Mutating a minibinder against a Streptomyces DUF3224 protein

The target was a DUF3224 domain-containing protein from Streptomyces.

Target sequence: MNWSITRAAGVVALSLTASVLAATPGSAADSQILSHYYDPGTEIVPSTDIVCAPGGTAIHGSATFGTQPGDVWQGTTTYDYCLYPESTPGQYRYVGTETLTGSAEGCGSGSFTWIGRGSTAGGGTWRIVRRSGTGDLADARGSGTNTATTSPTLENYGHFRGVFAC

Starting binder sequence: MKTIDEIIEELAEEFGLDKEEAKEAFEDRLEIYLERKGKDKSDLSYNELLTYAESVLKEFLKYSK

Co-folded model of the target and the binder:
């Protein structure tokens, strides 16, 4: 019996799990938009808290989360990212940390930190650092994806999607 | 029969994802899922676990660069 990912296409197939395929429990159905964010780009400065690999630029800045009705996360972030040029000019791969201070619907107020990685040309992934939370968010956990759009004036915006618990 | 860690590592390699990041991200997702369902890991069949892992890692691939 072969359990490799090459059988993933069989999830859609008629074989043994066709009826389960449409509503795979606890997977994509659990992911939701958690928050939209906006970064005006005007407060970005060199980071003093991180060291990047050769070719990287360390930046520090902040963003607003909870910019749309129904957002789960609300507050402001501070972040530290390493930016590495991509082959397309003006596009960067990023990796770093971001800390939200604010609140999460159904949880209360506090702070938590995630590791983020991706590209300024479309987005990436995020994962909350275990035990990074404070206050009502002390047990914050989760992971998911995000979009990222960077305007010509260096505004950066998008949304975070995934699963979050407190 | 493969362990959950082996499943995640094989899927991460197939999708071109970092194995350690995929494992850590999935662990949080599985833990939350089990808590919400009132289950523990032994309550999932191998096929349920495989299907869930594939769906989670495909989500990361779909929304990453």
């Amino acid at each position: 019996m072969n359990w490799s990912i090459t059988r993933a296409a069989g999830v859609v197939a008629l074989s043994l799990t066709a009826s389960v395929l449409a509503a795979t429990p606890g997977s994509a159905a659990d992911s939701q938009i958690l928050s939209h964010y906006y970064d005006p780009g005007t407060e970005i400065v060199p980071s003093t808290d991180i060291v990047c690999a050769p070719g990287g630029t360390a930046i520090h800045g902040s963003a607003t989360f909870g910019t749309q009705p129904g957002d789960v996360w609300q507050g402001t972030t501070t972040y530290d990212y390493c930016l590495y040029p991509e082959s397309t000019p003006g596009q960067y791969r990023y990796v770093g940390t971001e800390t939200l201070t604010g609140s999460a619907e159904g949880c209360g107020s506090g702070s938590f930190t995630w590791i983020g990685r991706g590209s300024t040309a479309g987005g990436g992934t995020w994962r909350i650092v275990r035990r990074s939370g404070t206050g009502d968010l002390a047990d914050a956990r989760g992971s998911g994806t995000n979009t990222a759009t960077t305007s010509p004036t260096l505004e950066n915006y998008g949304h975070f999607r995934g699963v979050f618990a407190c | 029969m493969k362990t959950i860690d082996e499943i995640i590592e094989e899927l991460a390699e197939e999708f071109g994802l970092d194995k350690e990041e995929a494992k850590e991200a999935f662990e949080d997702r599985l833990e939350i899922y089990l808590e919400r369902k009132g289950k523990d890991k032994s309550d999932l069949s191998y096929n349920e676990l495989l299907t869930y892992a594939e769906s989670v890692l495909k989500e990361f691939l779909k929304y990453s660069k």

Every structure and binding effect described here was computed rather than measured.

Design 1 introduced E13D+R29L+Y63N into the starting binder. Glu13, in helix 1, had no steady target contact. Arg29, in helix 2, hydrogen-bonded to target Ser31 and lay against Ser143 and Val163, while Tyr63, in helix 3, rested on target Thr145. Predicted binding was greatly reduced, and no reliable bound arrangement emerged. Losing the arginine's hydrogen bond or the tyrosine's broad ring could have been responsible, but the effects could not be separated.

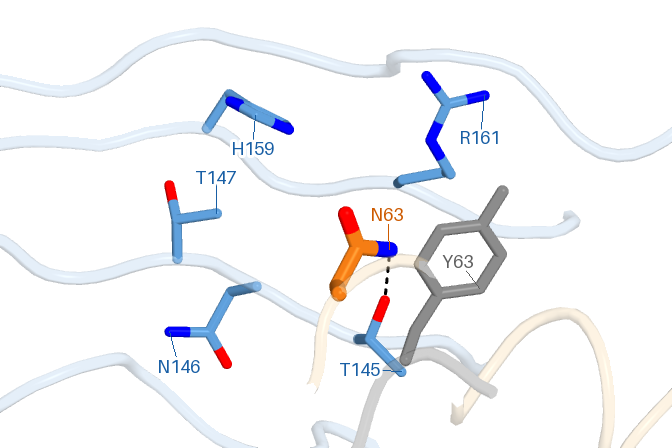
Y63N is shown with the old side chain in gray, the new one in orange, and target residues including Thr145, Asn146 and Thr147 in blue. Throughout, dashed lines are the polar contacts of just the one model drawn; the discussion ignores those that don't recur across predictions.

Design 2 made two mutations in helix 3, E59K+Y63F. Glu59 had formed a hydrogen bond with target Ser31, and Tyr63 had contacted target Thr145. The pair sharply reduced predicted binding and left the binder's placement uncertain. Lysine reversed the charge and could not accept a hydrogen bond, while phenylalanine kept the ring but lacked the hydroxyl. Either change might have mattered.

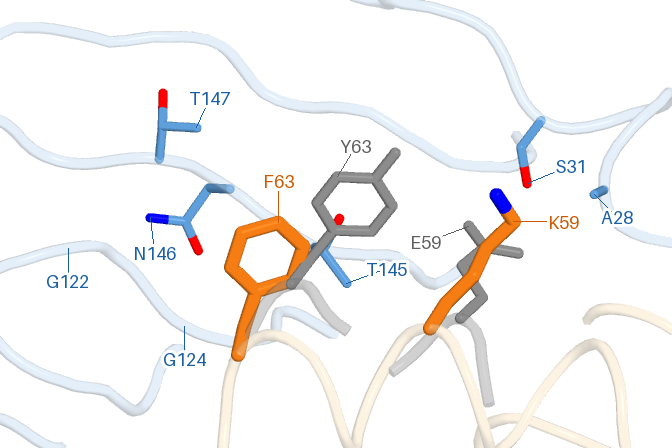
E59K+Y63F is overlaid on the earlier pose, near target Ser31, Thr145 and Thr147.

Design 3 combined E10D+E31S+Y63R. Glu10 in helix 1 made no lasting contact, Glu31 in helix 2 formed a salt bridge with target Arg130, and Tyr63 lay on target Thr145. Predicted binding was again much reduced, with no dependable model of the complex. Removing an acid and adding an arginine may have suited this arginine-rich surface poorly.

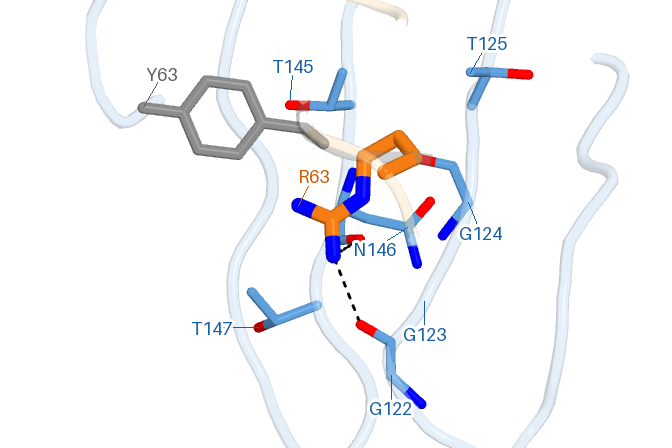
Y63R appears beside target Gly122 to Thr125 and Thr145 to Thr147.

Design 4 carried E21A alone. Glu21, in helix 2, leaned against target Arg117 and formed salt bridges with both Arg117 and Arg127. The mutation reduced predicted binding. Ala21 only grazed target Arg117, and the likely cost was the charge pairing that a short, neutral side chain could not supply.

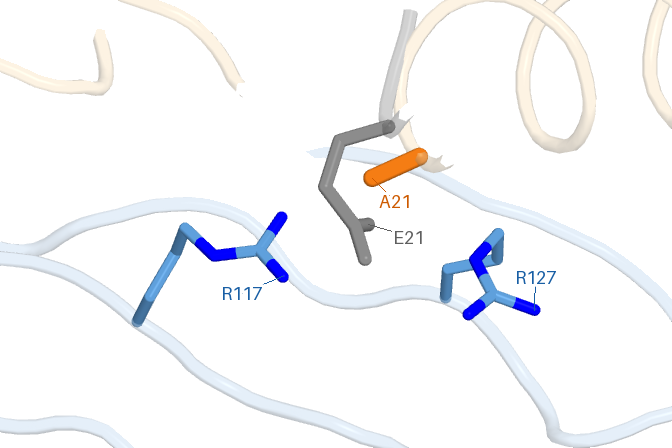
E21A is shown with target Arg117 and Arg127.

Design 5 paired E10W+I32K. Glu10 had no regular partner on the target, whereas Ile32, in helix 2, sat against target Arg141, Val163 and Ala165. Predicted binding was strongly reduced, and the binder could not be placed with confidence. Lysine would have brought a positive charge to a largely nonpolar patch beside an arginine, a plausible mismatch, although the bulky tryptophan could also have contributed.

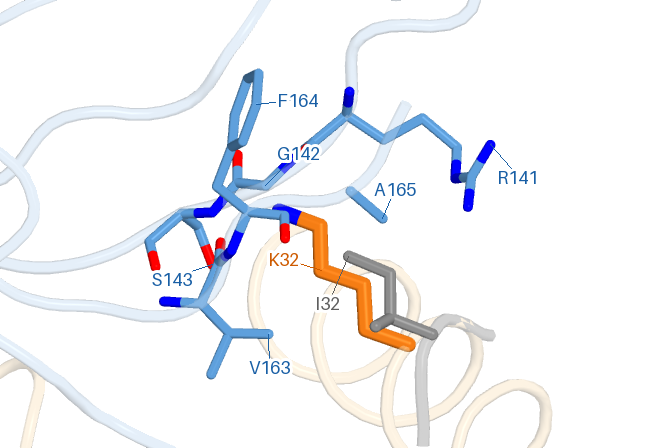
I32K is laid onto the earlier pose among target Arg141, Val163 and Ala165.

Design 6 contained E24Q+E31L+Y63F. In helix 2, Glu24 lay along target Arg127 and paired with its charge, and Glu31 was salt-bridged to target Arg130. Tyr63 touched target Thr145. The result was greatly reduced predicted binding, without a well-defined complex. Neither glutamine nor leucine could preserve a salt bridge, which offered one explanation. Y63F was shared with design 2, however, so the missing hydroxyl remained another.

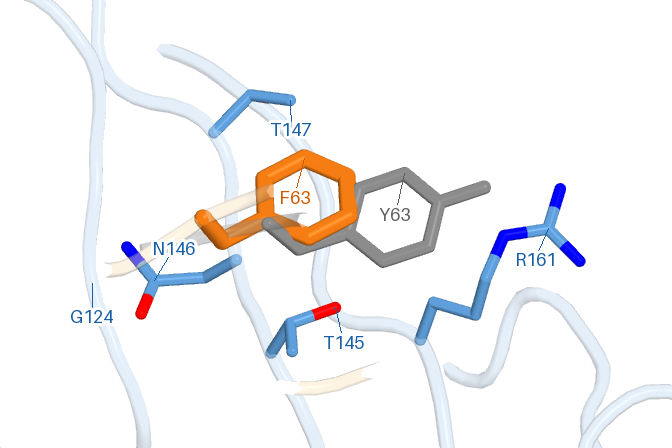
Y63F is shown near target Gly124, Thr145, Thr147 and Arg161.

Design 7 changed helix 1 with I7V+E14K. Ile7 had no steady contact with the target, and Glu14 only brushed target Thr6. Predicted binding improved. Neither new residue engaged the target, but the binder shifted. Its loop residue Asp18 now lay against target Arg117 in a salt bridge, and its Ser55 hydrogen-bonded to the backbone of target Ser27. The benefit seemed indirect, perhaps through helix packing or overall charge, and could not be assigned to either mutation. Both were carried forward in what became the current lead.

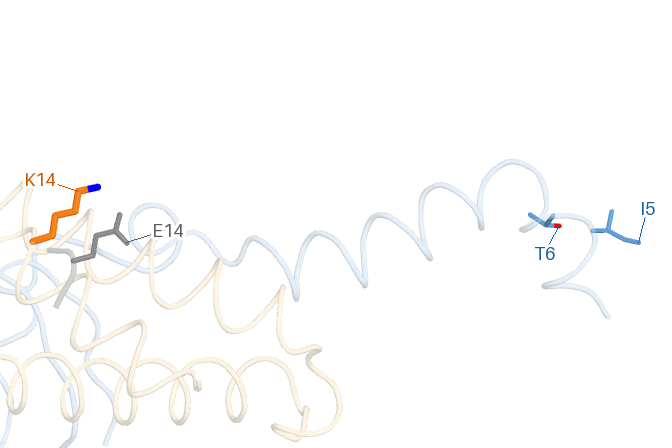
E14K is shown alongside target Ile5 and Thr6.

Design 8 added R29H+Y52I to the current lead. There, Arg29 hydrogen-bonded to the side chain and backbone of target Ser143 and touched Val163, while Tyr52, in helix 3, rested on target Pro25. Predicted binding was reduced by a wide margin. His29 contacted target Ser27 and Val163, and Ile52 scarcely reached Ser27. In the shifted pose, binder Asp28 gained a hydrogen bond to target Ser143 and binder Glu31 a salt bridge to target Arg141, but the Asp18 and Ser55 contacts from design 7 disappeared. The losses apparently outweighed the gains.

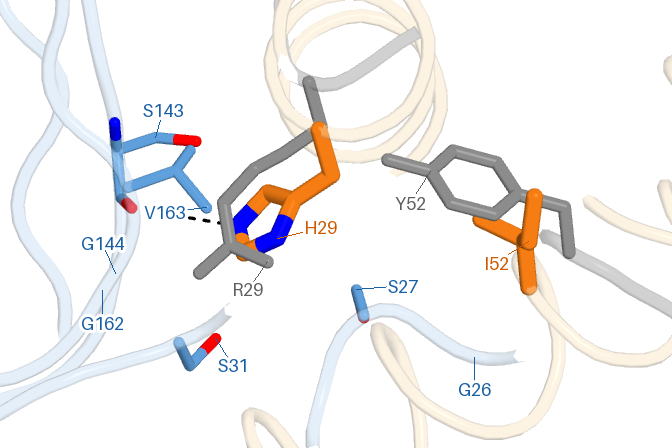
R29H+Y52I is shown with target Ser27, Ser143 and Val163.

Design 9 tested D18T+E27S+E31R. Loop residue Asp18 was paired with target Arg117. In helix 2, Glu27 lightly touched target Arg130 and Glu31 formed a salt bridge with it. Together the mutations greatly reduced predicted binding, and no trustworthy pose was found. All removed negative charge near target arginines, and Arg31 probably added repulsion.

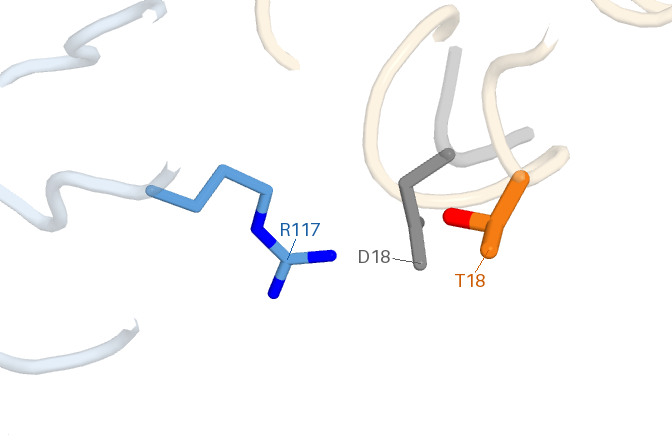
D18T is superimposed on the earlier pose beside target Arg117.

Design 10 isolated Y52I, replacing the ring that lay on target Pro25. Predicted binding was heavily reduced. Ile52 made no steady contact and the binder moved, bringing its Glu54 against target Leu16 while its Tyr63 and Ser64 left target Arg161 and Gly124, respectively. Aromatic rings often stack well on proline, and that contact may have helped hold this particular lead in place.

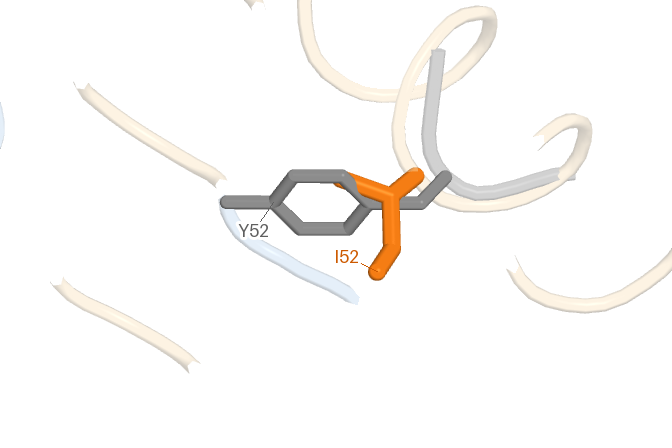
Y52I is shown with the old binder laid onto the new pose and no target residue near enough to draw.

Design 11 made Y33V in helix 2, where Tyr33 also touched target Pro25. Here predicted binding was reduced. Val33 still reached target Pro25 and also met Asp30. Binder Ala25 gained a backbone hydrogen bond to target Ser143, and binder Arg29 traded a bond to that serine for one to target Ser31. Meanwhile, binder Ser55 lost its bond to target Ser27, and binder Phe60 came off Ser143. The smaller side chain seemed to let the interface settle less favorably.

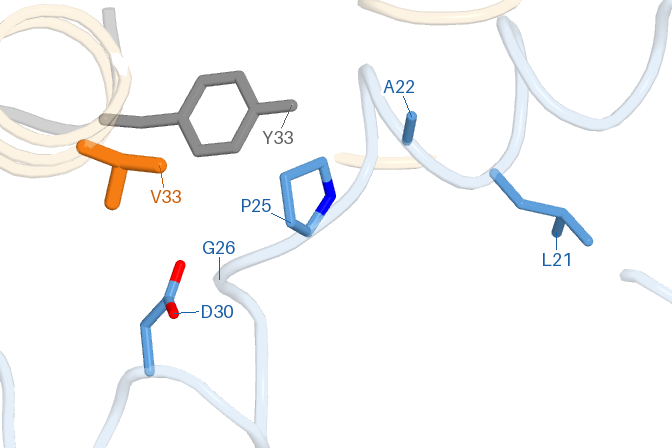
Y33V is shown near target Pro25, Gly26 and Asp30.

Design 12 took R29H by itself, replacing the arginine that bonded to target Ser143 and lay against Val163. Predicted binding was essentially unchanged, and the current lead stayed. His29 kept the bond to the serine's backbone and the valine contact. As the pose shifted, binder Asp28 bonded to target Ser143 and binder Ile32 reached target Phe164, while the salt bridges from binder Asp18 to target Arg117 and from binder Glu21 to target Arg127 broke. These exchanges appeared to balance, pointing to Y52I as the main liability in design 8.

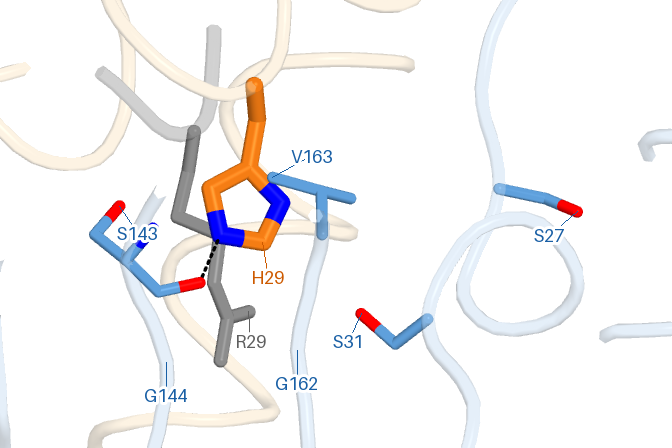
R29H is shown with target Ser143, Gly144 and Val163.

Design 13 combined R29H+Y52I+L61K. Arg29 contacted target Ser143 and Val163, Tyr52 lay on target Pro25, and Leu61, in helix 3, had no steady target contact. This combination improved predicted binding and became the current lead, with all three mutations retained. His29 bonded to the backbone of target Ser143 and touched Val163, while neither Ile52 nor Lys61 held a contact. The binder shifted so that its Glu21 hydrogen-bonded to target Thr125, and its Asp28 formed a salt bridge with target Arg127 and a hydrogen bond with Ser143. Its Asp18 and Glu21 gave up contacts with target Arg117.

Only L61K distinguished this design from design 8, so it made the difference in that background, although it was never tried alone. No direct contact explained the effect. It may have favored a seating that no longer depended on binder Tyr52.

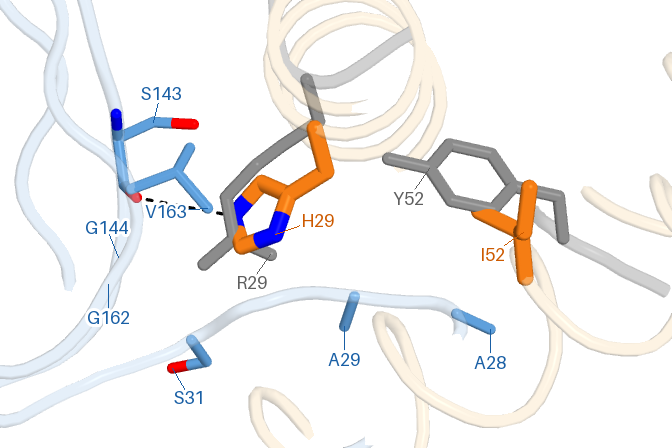
R29H+Y52I is shown with target Ala28, Ser31, Ser143 and Val163.

Design 14 introduced E21Y into the new lead, at the glutamate now hydrogen-bonded to target Thr125. Predicted binding was greatly reduced. Tyr21 kept that bond and packed against the threonine, and binder His29 gained a bond to target Ser143. However, binder Asp28 lost its bond to Ser143, and binder Phe60 and Tyr63 lost contact with target Thr145 and Thr147, respectively. Accommodating the larger ring probably disturbed the rest of the interface.

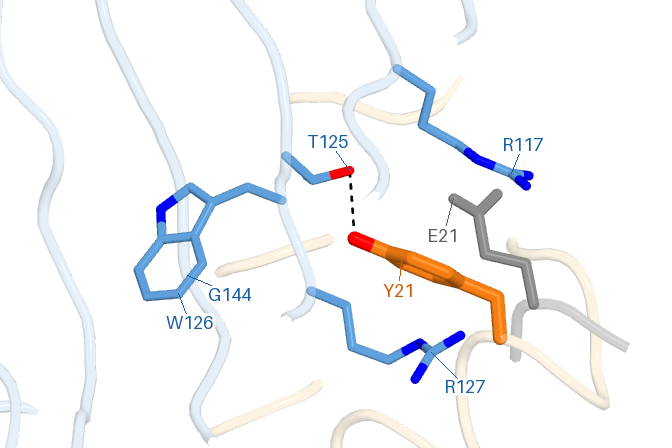
E21Y is shown among target Arg117, Thr125 and Arg127.

Design 15 carried A25T in helix 2, where Ala25 just brushed target Ser143. The substitution reduced predicted binding. Thr25 touched the serine no more firmly. Binder His29 gained a bond to it, but binder Glu21 exchanged its bond to target Thr125 for contact with Arg117, binder Asp28 lost its salt bridge to target Arg127, and binder Tyr63 left target Thr147. A branched side chain may have been too bulky for close approach here.

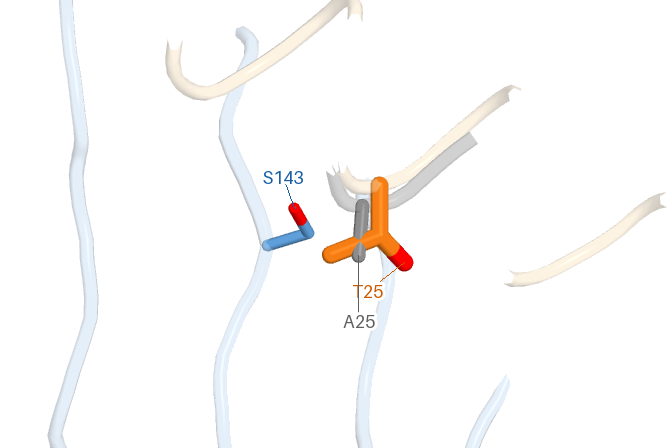
A25T is shown next to target Ser143.

Design 16 made R36K in helix 2, where Arg36 hydrogen-bonded to the backbone of target Phe164. Predicted binding was improved, making this the current lead. Lys36 kept the same bond and no other contacts changed, so the contacts did not explain the gain. The slimmer lysine may simply have fitted more easily.

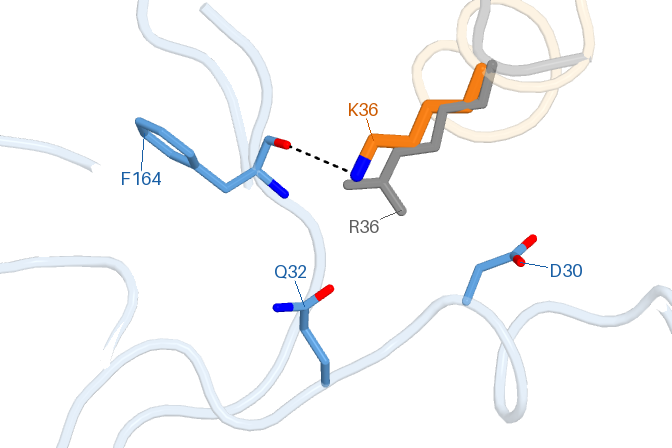
R36K is shown with target Asp30, Gln32 and Phe164.

Design 17 applied I32Q+Y33F+S55I to that lead. Ile32 nestled against target Arg141, Val163, Phe164 and Ala165, Tyr33 touched target Asp30, and Ser55, in helix 3, hydrogen-bonded to the backbone of target Ala28. Predicted binding was sharply reduced, leaving no credible pose. A polar amide on the nonpolar patch and the loss of the serine's bond were both plausible causes, and Y33F could not be excluded.

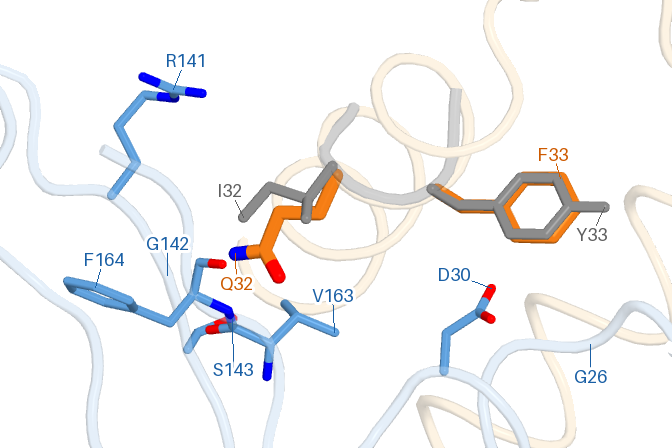
I32Q+Y33F is overlaid on the earlier pose near target Asp30, Arg141, Val163 and Phe164.

Design 18 contained I32P+V56E+F60L. Ile32 covered the patch around target Val163. In helix 3, Val56 had no steady target contact, and Phe60 lay across target Thr125, Gly144 and Thr145. These mutations severely reduced predicted binding, and the binder's position was unresolved. Proline could have distorted helix 2, glutamate could have upset the binder's own packing, and leucine lacked the flat face suited to lying over glycine.

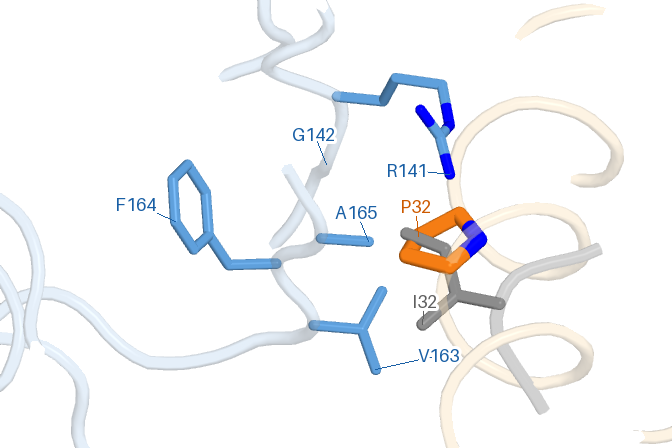
I32P is shown with target Arg141, Val163, Phe164 and Ala165.

Design 19 altered helix 2 with E31W+I32S+K37Y. Glu31 formed salt bridges with target Arg130 and Arg141, Ile32 occupied the patch around target Val163, and Lys37 grazed target Asp30. Predicted binding was greatly reduced, with no reliable complex to inspect. Losing charge pairing and nonpolar packing at neighboring positions was a likely reason, though no single mutation could be blamed.

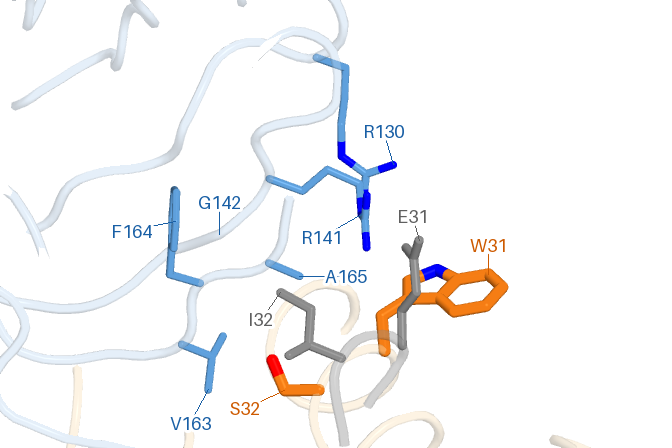
E31W+I32S is laid onto the earlier pose beside target Arg130, Arg141 and Val163.

The best design overall was design 16, carrying I7V+E14K+R29H+R36K+Y52I+L61K. Its predicted binding was greatly improved over the start, and its interface was modelled with confidence.

Final binder sequence: MKTIDEVIEELAEKFGLDKEEAKEAFEDHLEIYLEKKGKDKSDLSYNELLTIAESVLKEFKKYSK

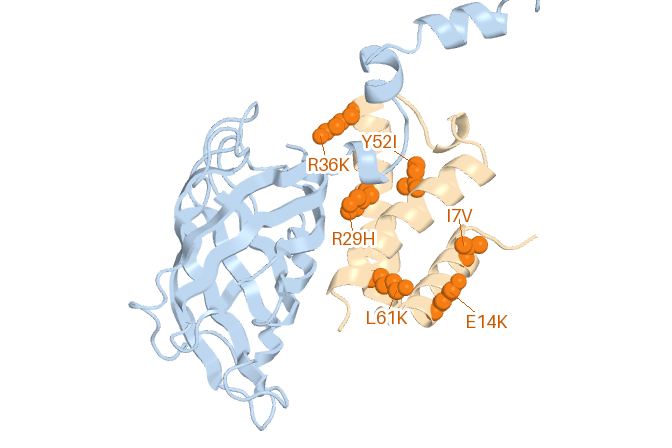
The whole final complex is shown with the target in pale blue, the binder in pale orange, and side chains that differ from the start as orange spheres.

For this target, the predictions favored acidic side chains along binder helix 2, facing the target's arginines. Asp28 paired with target Arg127 and Arg130 and bonded to Ser143, Glu31 paired with target Arg130 and Arg141, and Glu35 with target Arg141. Glu24 lay against target Arg127, and Glu21 bonded to target Thr125. On the same helix, the favored residues were a small alanine at 25, histidine or arginine at 29 against target Val163, a nonpolar isoleucine at 32 over target Val163 to Ala165, tyrosine at 33, and lysine at 36 to bond with the backbone of target Phe164. On helix 3, the aromatic Phe60 and Tyr63 covered the glycine- and threonine-rich strands around target Thr145, while the polar Ser55 and Glu59 bonded to target Ala28 and Thr145, respectively.

The predictions disfavored alanine or tyrosine at binder position 21, threonine at 25 and valine at 33. Every design that replaced binder Glu31, Ile32, Phe60 or Tyr63 also fared much worse, although those mutations always came with others. Isoleucine at 52 was tolerated only alongside His29 and Lys61. Overall, the predictions favored preserving the acidic face and its nonpolar and aromatic neighbors, and judging mutations in combination, since residues outside the interface could change how the binder sat.